# Reading a nanobody interface on migration and invasion enhancer 1

An arginine projects from a helix of migration and invasion enhancer 1, offering a partner both a positive charge and a long side chain to lie against. The site around it spans that helix and a neighbouring strand. The target comes from Cyclorrhapha, and the sequence may represent a single domain.

Target sequence: MVKVEVEYCGTCNFSGQCQLLRQFLLASNPDLEVSCRQGRRGSFEVAIDGQLVHSKLSSLAFPQHASVLDQVQRAQRGESVNTVREEPIKDCILM

Starting nanobody (VHH): QVQLQESGGGLVQPGGSLRLSCAASGYRSWTGASYWVRQAPGEGREWVSGILPEDGSTYYADSVKGRFTIARDNVKNTLYLLMDSLKSDDTAVYYCAREYETDDPRTHRAYWGQGTQVTVSS

Computed backbone of the complex, before any changes:
């Protein structure tokens, strides 16, 4: 059973982002477990079976849901997981 | 035993409308999100629409925005999907799902219904 773990910034109101990712993943793979946990300020960190595949602390972006799903499916096949694709940063003016 | 039962599917012409229902029964607490998923022949499952438990906010896949409306009746313990302006690409089996917390309260899984067929004939 593949477990997805997400650390998110509670004070940033990222809990909704975690719930949407959770719904997307569980919709595609009914045998997953998805954990949404509050953590560091500015975080949205996605790990699959303990392997980090996305870091908002590093990239400043949210992950693409479909790319997270692709890596979940790789993990389910016993393959290694890779960094996921990111969503465009909509209001990034600090380049 | 937890049970989710979808109904309201059927055959409809393009441009038509349907209302899907999902009745929940059993004694597991329904504390997580509620949502609809569809699976077209030969395709993977596609998340369609969901309601977040905290504030009742509704969300939609881009493919259905403006055409579908999700609604929840907490008194009847029933989830709805109102589908308007149906297109052939909407042909699929539609499933409802409800999330529940595992023994770890921050970890969730989902229960699924058996599905209802929607066919939009060209």
């Amino acid at each position: 059973m593949v477990k997805v773990e997400v650390e998110y910034c509670g004070t940033c109101n990222f809990s909704g982002q975690c719930q949407l990712l959770r719904q997307f993943l569980l919709a595609s793979n009914p045998d997953l477990e998805v954990s949404c946990r509050q953590g560091r300020r500015g975080s949205f960190e996605v790990a699959i079976d303990g392997q980090l595949v996305h870091s908002k602390l590093s990239s400043l972006a949210f992950p693409q849901h479909a790319s997270v799903l692709d890596q979940v499916q790789r993990a389910q096949r016993g393959e290694s997981v890779n960094t996921v694709r990111e969503e465009p940063i909509k209001d990034c003016i600090l380049m | 035993q937890v049970q989710l039962q979808e109904s309201g599917g059927g055959l409809v012409q393009p441009g038509g409308s349907l209302r899907l229902s999902c009745a929940a029964s059993g004694y597991r607490s329904w504390t997580g999100a509620s949502y609809w998923v569809r699976q077209a022949p030969g395709e993977g499952r596609e998340w369609v629409s969901g309601i977040l438990p905290e504030d009742g906010s509704t969300y939609y896949a881009d493919s259905v925005k403006g055409r579908f409306t999700i609604a929840r009746d907490n008194v009847k313990n029933t989830l709805y999907l109102l589908m308007d302006s149906l297109k052939s690409d909407d042909t699929a089996v539609y499933y409802c799902a409800r999330e529940y917390e595992t023994d770890d309260p921050r970890t969730h899984r989902a229960y699924w219904g058996q599905g209802t067929q929607v066919t939009v004939s060209s």

All structures and outcomes here come from computation, not measurement. Numbering runs sequentially along each chain and follows no antibody scheme.

The arginine is target R22. In the starting model, the binder's CDR3 loop meets it with E99 and H108 and also runs along the target strand from E33 to R37. The binder's CDR1, CDR2 and framework cover the helix between target Q19 and A27. Each variant carries one or two replacements in the binder and is compared with the baseline, the best design so far.

## Where CDR3 meets the start of the strand

Due to R109G, the predicted interaction is severely undermined. Binder R109 lies against target M1 and E33, whereas the glycine variant cannot be placed reliably. Glycine removes the side chain and frees the backbone, so both lost packing and a floppier loop are plausible causes. R109 stays.

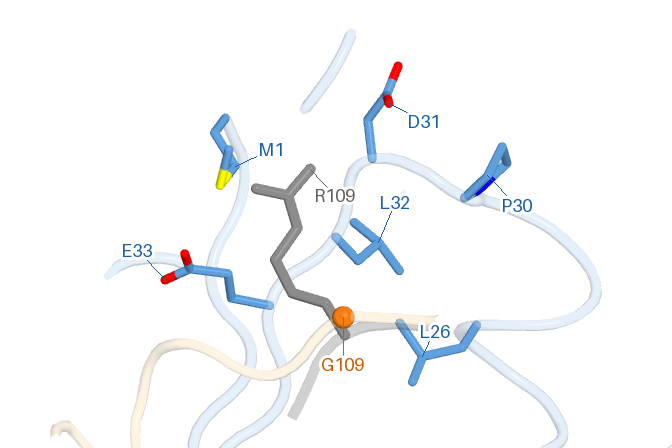
R109G is overlaid on the baseline pose near target M1 and E33, with the old side chain gray, the new residue orange and target residues blue. Dashes in these pictures mark polar contacts in a single prediction; some don't hold up in repeat predictions, and the text doesn't count them.

## The helix face and the strand beside it

For A33Q+R106L, the prediction is a large setback. In the baseline, A33 of CDR1 rests on target Q23, while R106 of CDR3 forms a backbone hydrogen bond with target C36 and lies against the like-charged target R37. No dependable complex emerges for the variant. Leucine should remove the charge repulsion and glutamine may crowd the helix, but their effects cannot be separated.

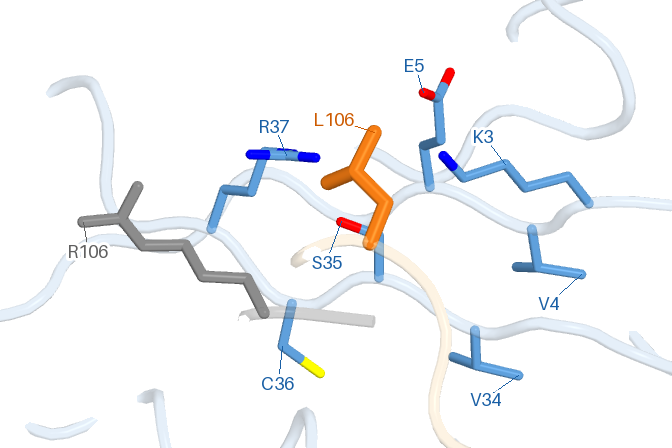
R106L is superimposed on the baseline pose beside target S35, C36 and R37.

The binder is altered by A33Y+E99F, and its modelled grip loosens greatly. Tyrosine puts a ring where a methyl group meets target Q23. Phenylalanine displaces the CDR3 glutamate that forms a salt bridge with target R22 and touches target L26. The new arrangement is uncertain, and crowding, the missing charge or both could be responsible. Neither pair is kept.

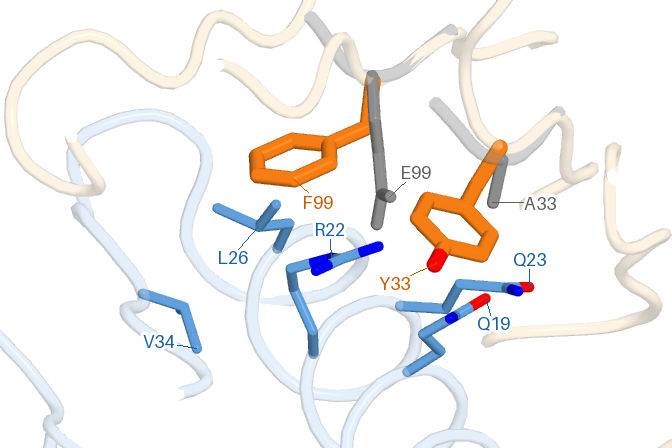
A33Y+E99F is laid over the baseline pose, with target R22, Q23 and L26.

The binder with P53L is predicted to roughly match the baseline. P53, in CDR2, only grazes target Q19, and leucine finds no lasting contact. This peripheral position apparently has little contact to lose, and proline remains.

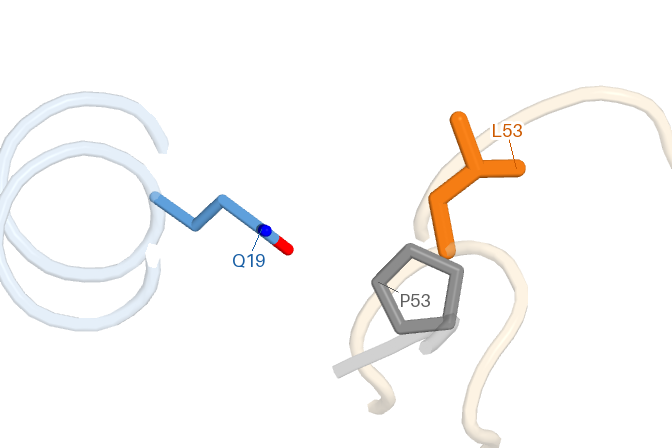
P53L is shown with target Q19.

## The middle of the strand

T107N weakens predicted affinity for the target. T107 of CDR3 sits against target E33 and S35, and the asparagine variant has no trustworthy placement. Threonine branches at its beta carbon, which suits an extended backbone. Asparagine is polar too but lacks that shape, so polarity alone seems insufficient.

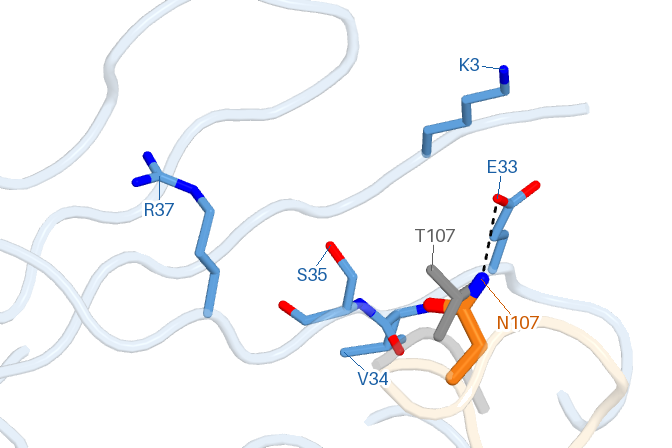
T107N appears beside target E33, V34 and S35.

For T107V, the computed verdict is worse binding. Valine keeps the branch but exchanges the hydroxyl for a methyl, and it merely brushes target E33. Elsewhere, binder Y35, E99 and R109 lose their packing against target A27, L26 and E33, respectively. This polar patch seems to prefer threonine's combination of shape and hydroxyl, and T107 stays.

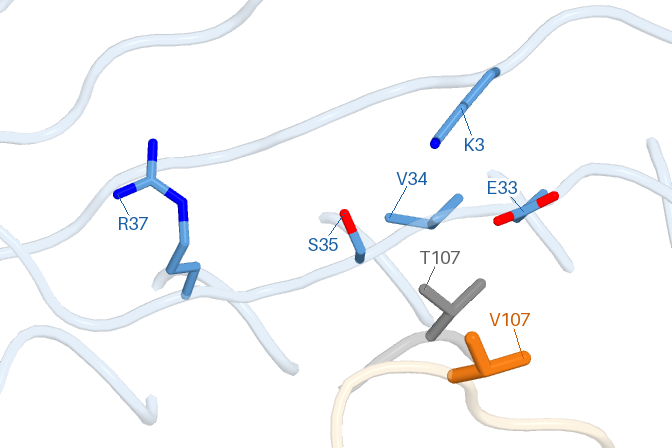
T107V is shown against the target strand from E33 to S35.

## The centre of the helix

Due to A33W, the modelled interaction is badly undermined. Alanine fits against target Q23, but with tryptophan no convincing complex forms. This single replacement suggests that there is little room here, which also fits the paired variants carrying glutamine or tyrosine. The starting design is still the baseline.

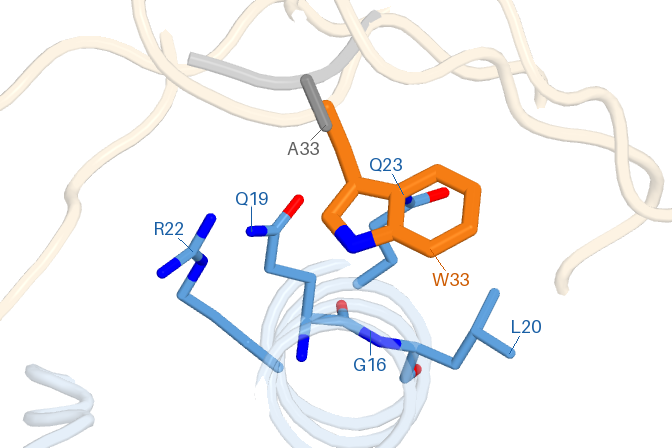
A33W is overlaid on the baseline pose near target Q19, L20 and Q23.

For H108Y, the prediction is an improvement. In CDR3, histidine lies against target R22 and hydrogen-bonds to it, while its backbone pairs with target V34. Tyrosine gives up the bond to R22 but keeps the packing and the backbone pairing. Its larger ring may make a better surface for arginine, since aromatic faces attract cations. H108Y joins the baseline.

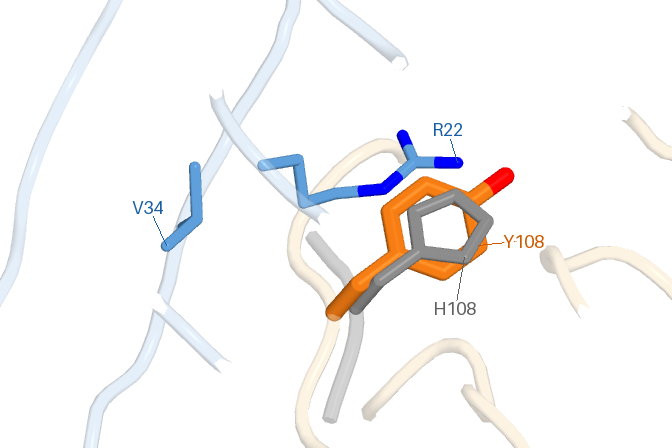
H108Y is shown with target R22 and V34.

## The rim and the far end of the strand

The binder is altered by L52T+T102Q, and its expected grip is much looser. L52 of CDR2 makes a hydrophobic contact with target L20, while T102 of CDR3 only skims target E33. The variant's position is unresolved. Shortening the leucine could sacrifice useful packing, though the glutamine may also disturb CDR3. The pair is dropped.

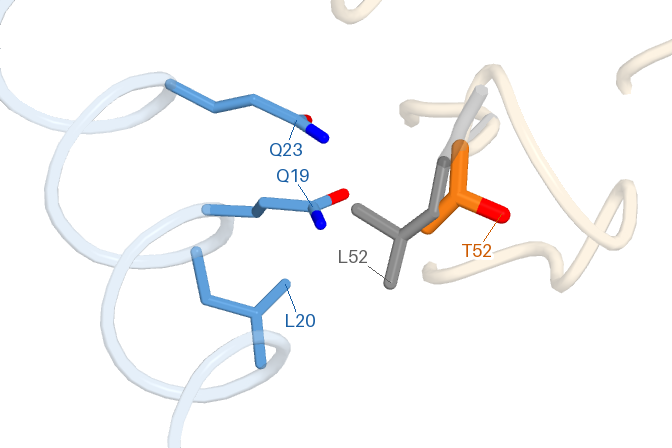
L52T is superimposed on the baseline pose beside target Q19, L20 and Q23.

The binder with R106G is expected to perform about as well as the baseline. Packing against target R37 disappears, but the hydrogen bond to target C36 survives because it needs only backbone atoms. Losing the packing may be offset by removing a positive charge from beside another. The baseline is unchanged.

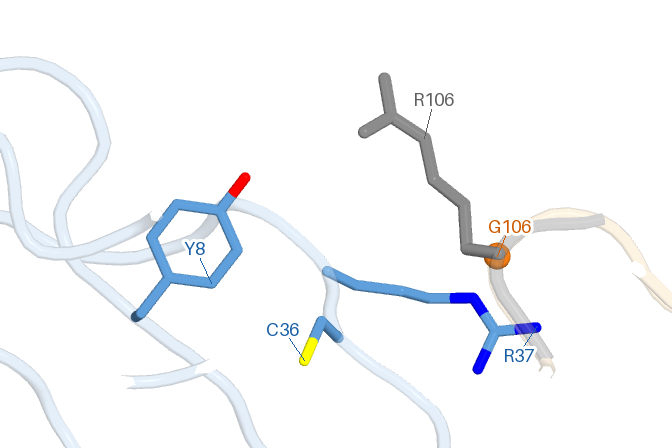
R106G appears with target Y8, C36 and R37.

W30S+R106G improves predicted affinity for the target. Glycine again preserves the bond to target C36, and framework W47 gains packing against target Q23. Since R106G alone is neutral, the gain points to W30S, at least alongside that glycine. Yet neither tryptophan nor serine at this CDR1 position holds a target contact, so any effect is presumably indirect. Both replacements enter the baseline.

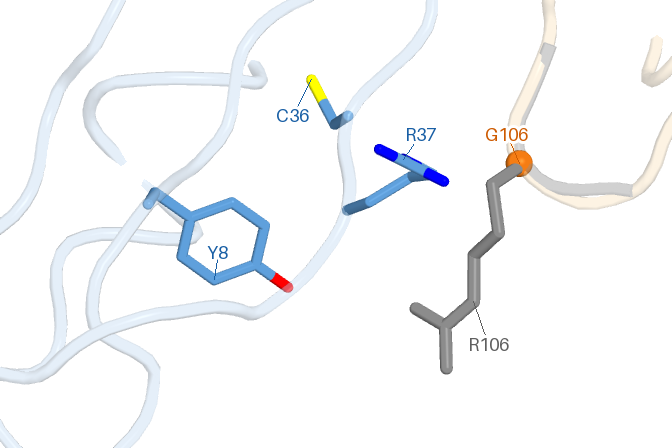
R106G, from W30S+R106G, is shown near target C36 and R37.

## Around the arginine and along the CDR2 flank

For E99M+Y108L, the computed verdict is far worse binding. Both binder residues attend target R22, one with a negative charge and the other with a ring. Methionine and leucine offer neither feature, and the variant settles into no reliable pose. Hydrophobic bulk alone appears a poor substitute, although the loss cannot be assigned to either replacement.

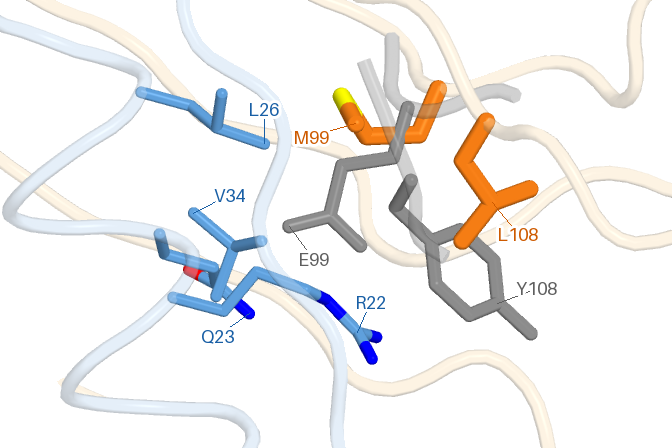
E99M+Y108L is laid over the baseline pose, with target R22, L26 and V34.

Due to G50N+E54T, the predicted interaction is undermined. In CDR2, G50 lightly touches target Q23, while E54 rests on target Q19 and hydrogen-bonds to it. Neither new residue keeps a stable contact. Binder W47 also loses its hydrogen bond and packing with target Q23, and binder L52 leaves target Q19. A new hydrogen bond from binder T107 to target S35 apparently cannot make up for the losses along the helix.

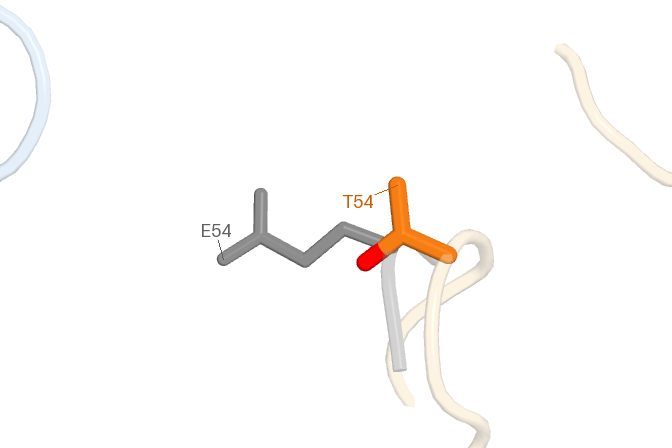
E54T is shown with the baseline binder laid onto the variant's pose and no target residue near enough to draw.

For G106H+Y108V, the prediction is a setback. Both backbone bonds to the strand persist, histidine adds packing against target R37, and valine still touches target R22. However, binder Y35 loses target A27, and a baseline salt bridge between binder D104 and target K3 breaks. Valine may cover the arginine less well than a ring does, but histidine could share the blame.

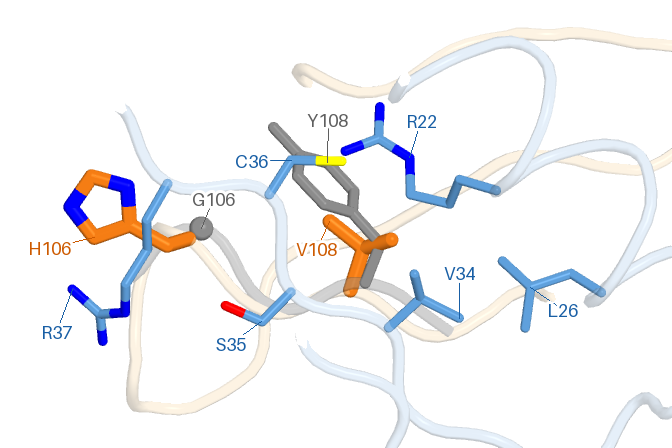
G106H+Y108V appears with target R22, V34, C36 and R37.

The binder is altered by L52H+T107A, and its modelled grip loosens. Binder position 52 trades packing against target Q19 for a hydrogen bond to target Q23. Alanine touches target E33 and S35, where this baseline's threonine touches only E33. Binder R109 gains a salt bridge with target E33, but binder D104 loses its bridge to target K3 and approaches the like-charged E33. Binder E54 also loses its hydrogen bond to target Q19. The costs of this rearrangement seem to outweigh the new contacts.

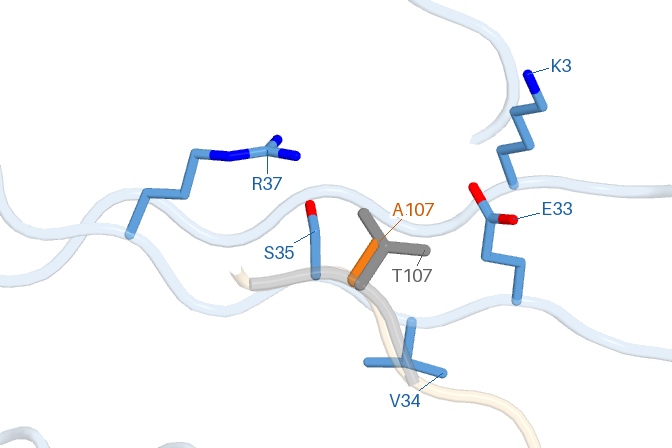
T107A is shown near target K3, E33 and S35.

The binder with E99R+Y108W is predicted to fall far short of the baseline. The acid paired with target R22 becomes another positive charge, and the ring beside it grows. Repulsion is a likely cause, but without a credible pose, crowding by tryptophan cannot be excluded. The baseline still carries only W30S+R106G+H108Y.

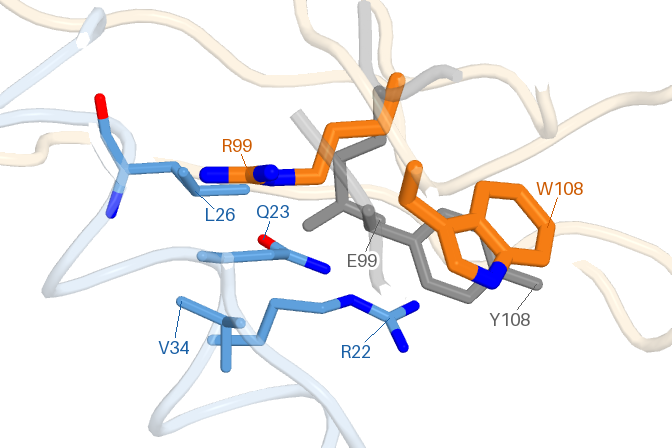
E99R+Y108W is overlaid on the baseline pose beside target R22, L26 and V34.

## The outer edges of CDR1 and CDR2

R28T+P53N improves predicted affinity for the target. Binder position 28, in CDR1, has no persistent target contact before or after, and asparagine gives up proline's faint touch on target Q19. Binder E54 loses its hydrogen bond to Q19, and binder Y59 its packing against target L20. The contacts do not explain the gain, and neither replacement is tested alone. Both are carried forward.

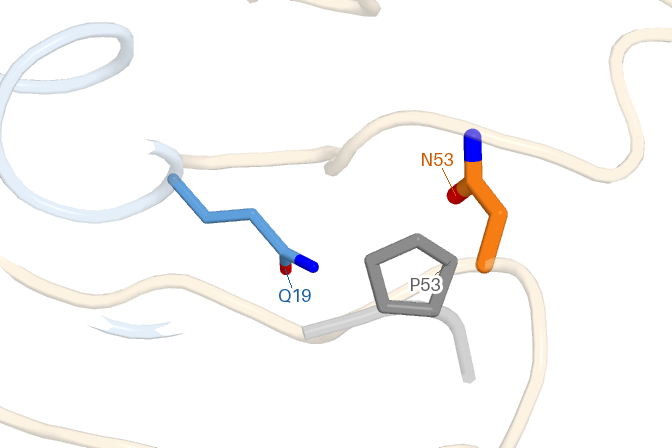
P53N is shown with target Q19.

## The whole interface

The best design overall carries R28T+W30S+P53N+R106G+H108Y. It is predicted to bind far better than the start, and its interface is modelled with confidence.

Final sequence: QVQLQESGGGLVQPGGSLRLSCAASGYTSSTGASYWVRQAPGEGREWVSGILNEDGSTYYADSVKGRFTIARDNVKNTLYLLMDSLKSDDTAVYYCAREYETDDPGTYRAYWGQGTQVTVSS

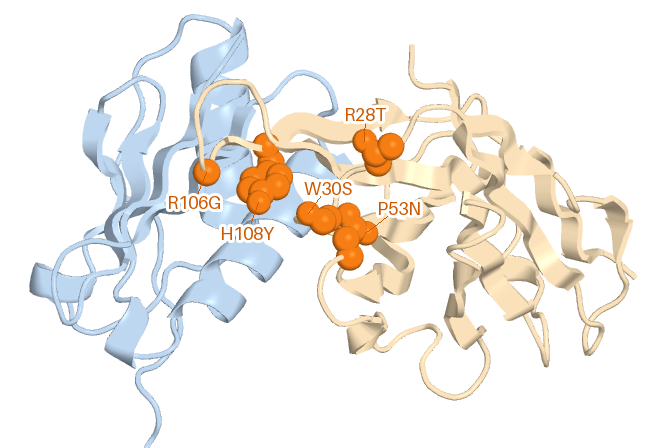
The final complex has the target in pale blue, the binder in pale orange and the side chains that differ from the start as orange spheres.

Around target R22, the predictions favor an acid and an aromatic ring. Binder E99 supplies the salt bridge, and tyrosine is preferred to histidine at 108. Along the helix, they favor a small residue at binder position 33, while binder Y35, V37, W47 and W112 together cover target Q23, A27 and P30.

Along the strand, the favored design pairs the backbones of binder G106 and Y108 with target C36 and V34, and needs no side chain at 106. Threonine is preferred at 107, where it lies on target E33 and S35 and, in the final model, hydrogen-bonds to target R37. Binder D104 forms salt bridges with target K3 and R37, and the long side chain of binder R109 covers target M1 and E33. At the rim, small polar residues suit binder positions 28, 30 and 53 in the combinations tried.

The predictions argue against bulk at binder position 33, glycine at 109, and asparagine or valine at 107. On the evidence of paired replacements, they also discourage disturbing binder G50, L52 and E54, or giving up the negative charge and aromatic face that meet target R22.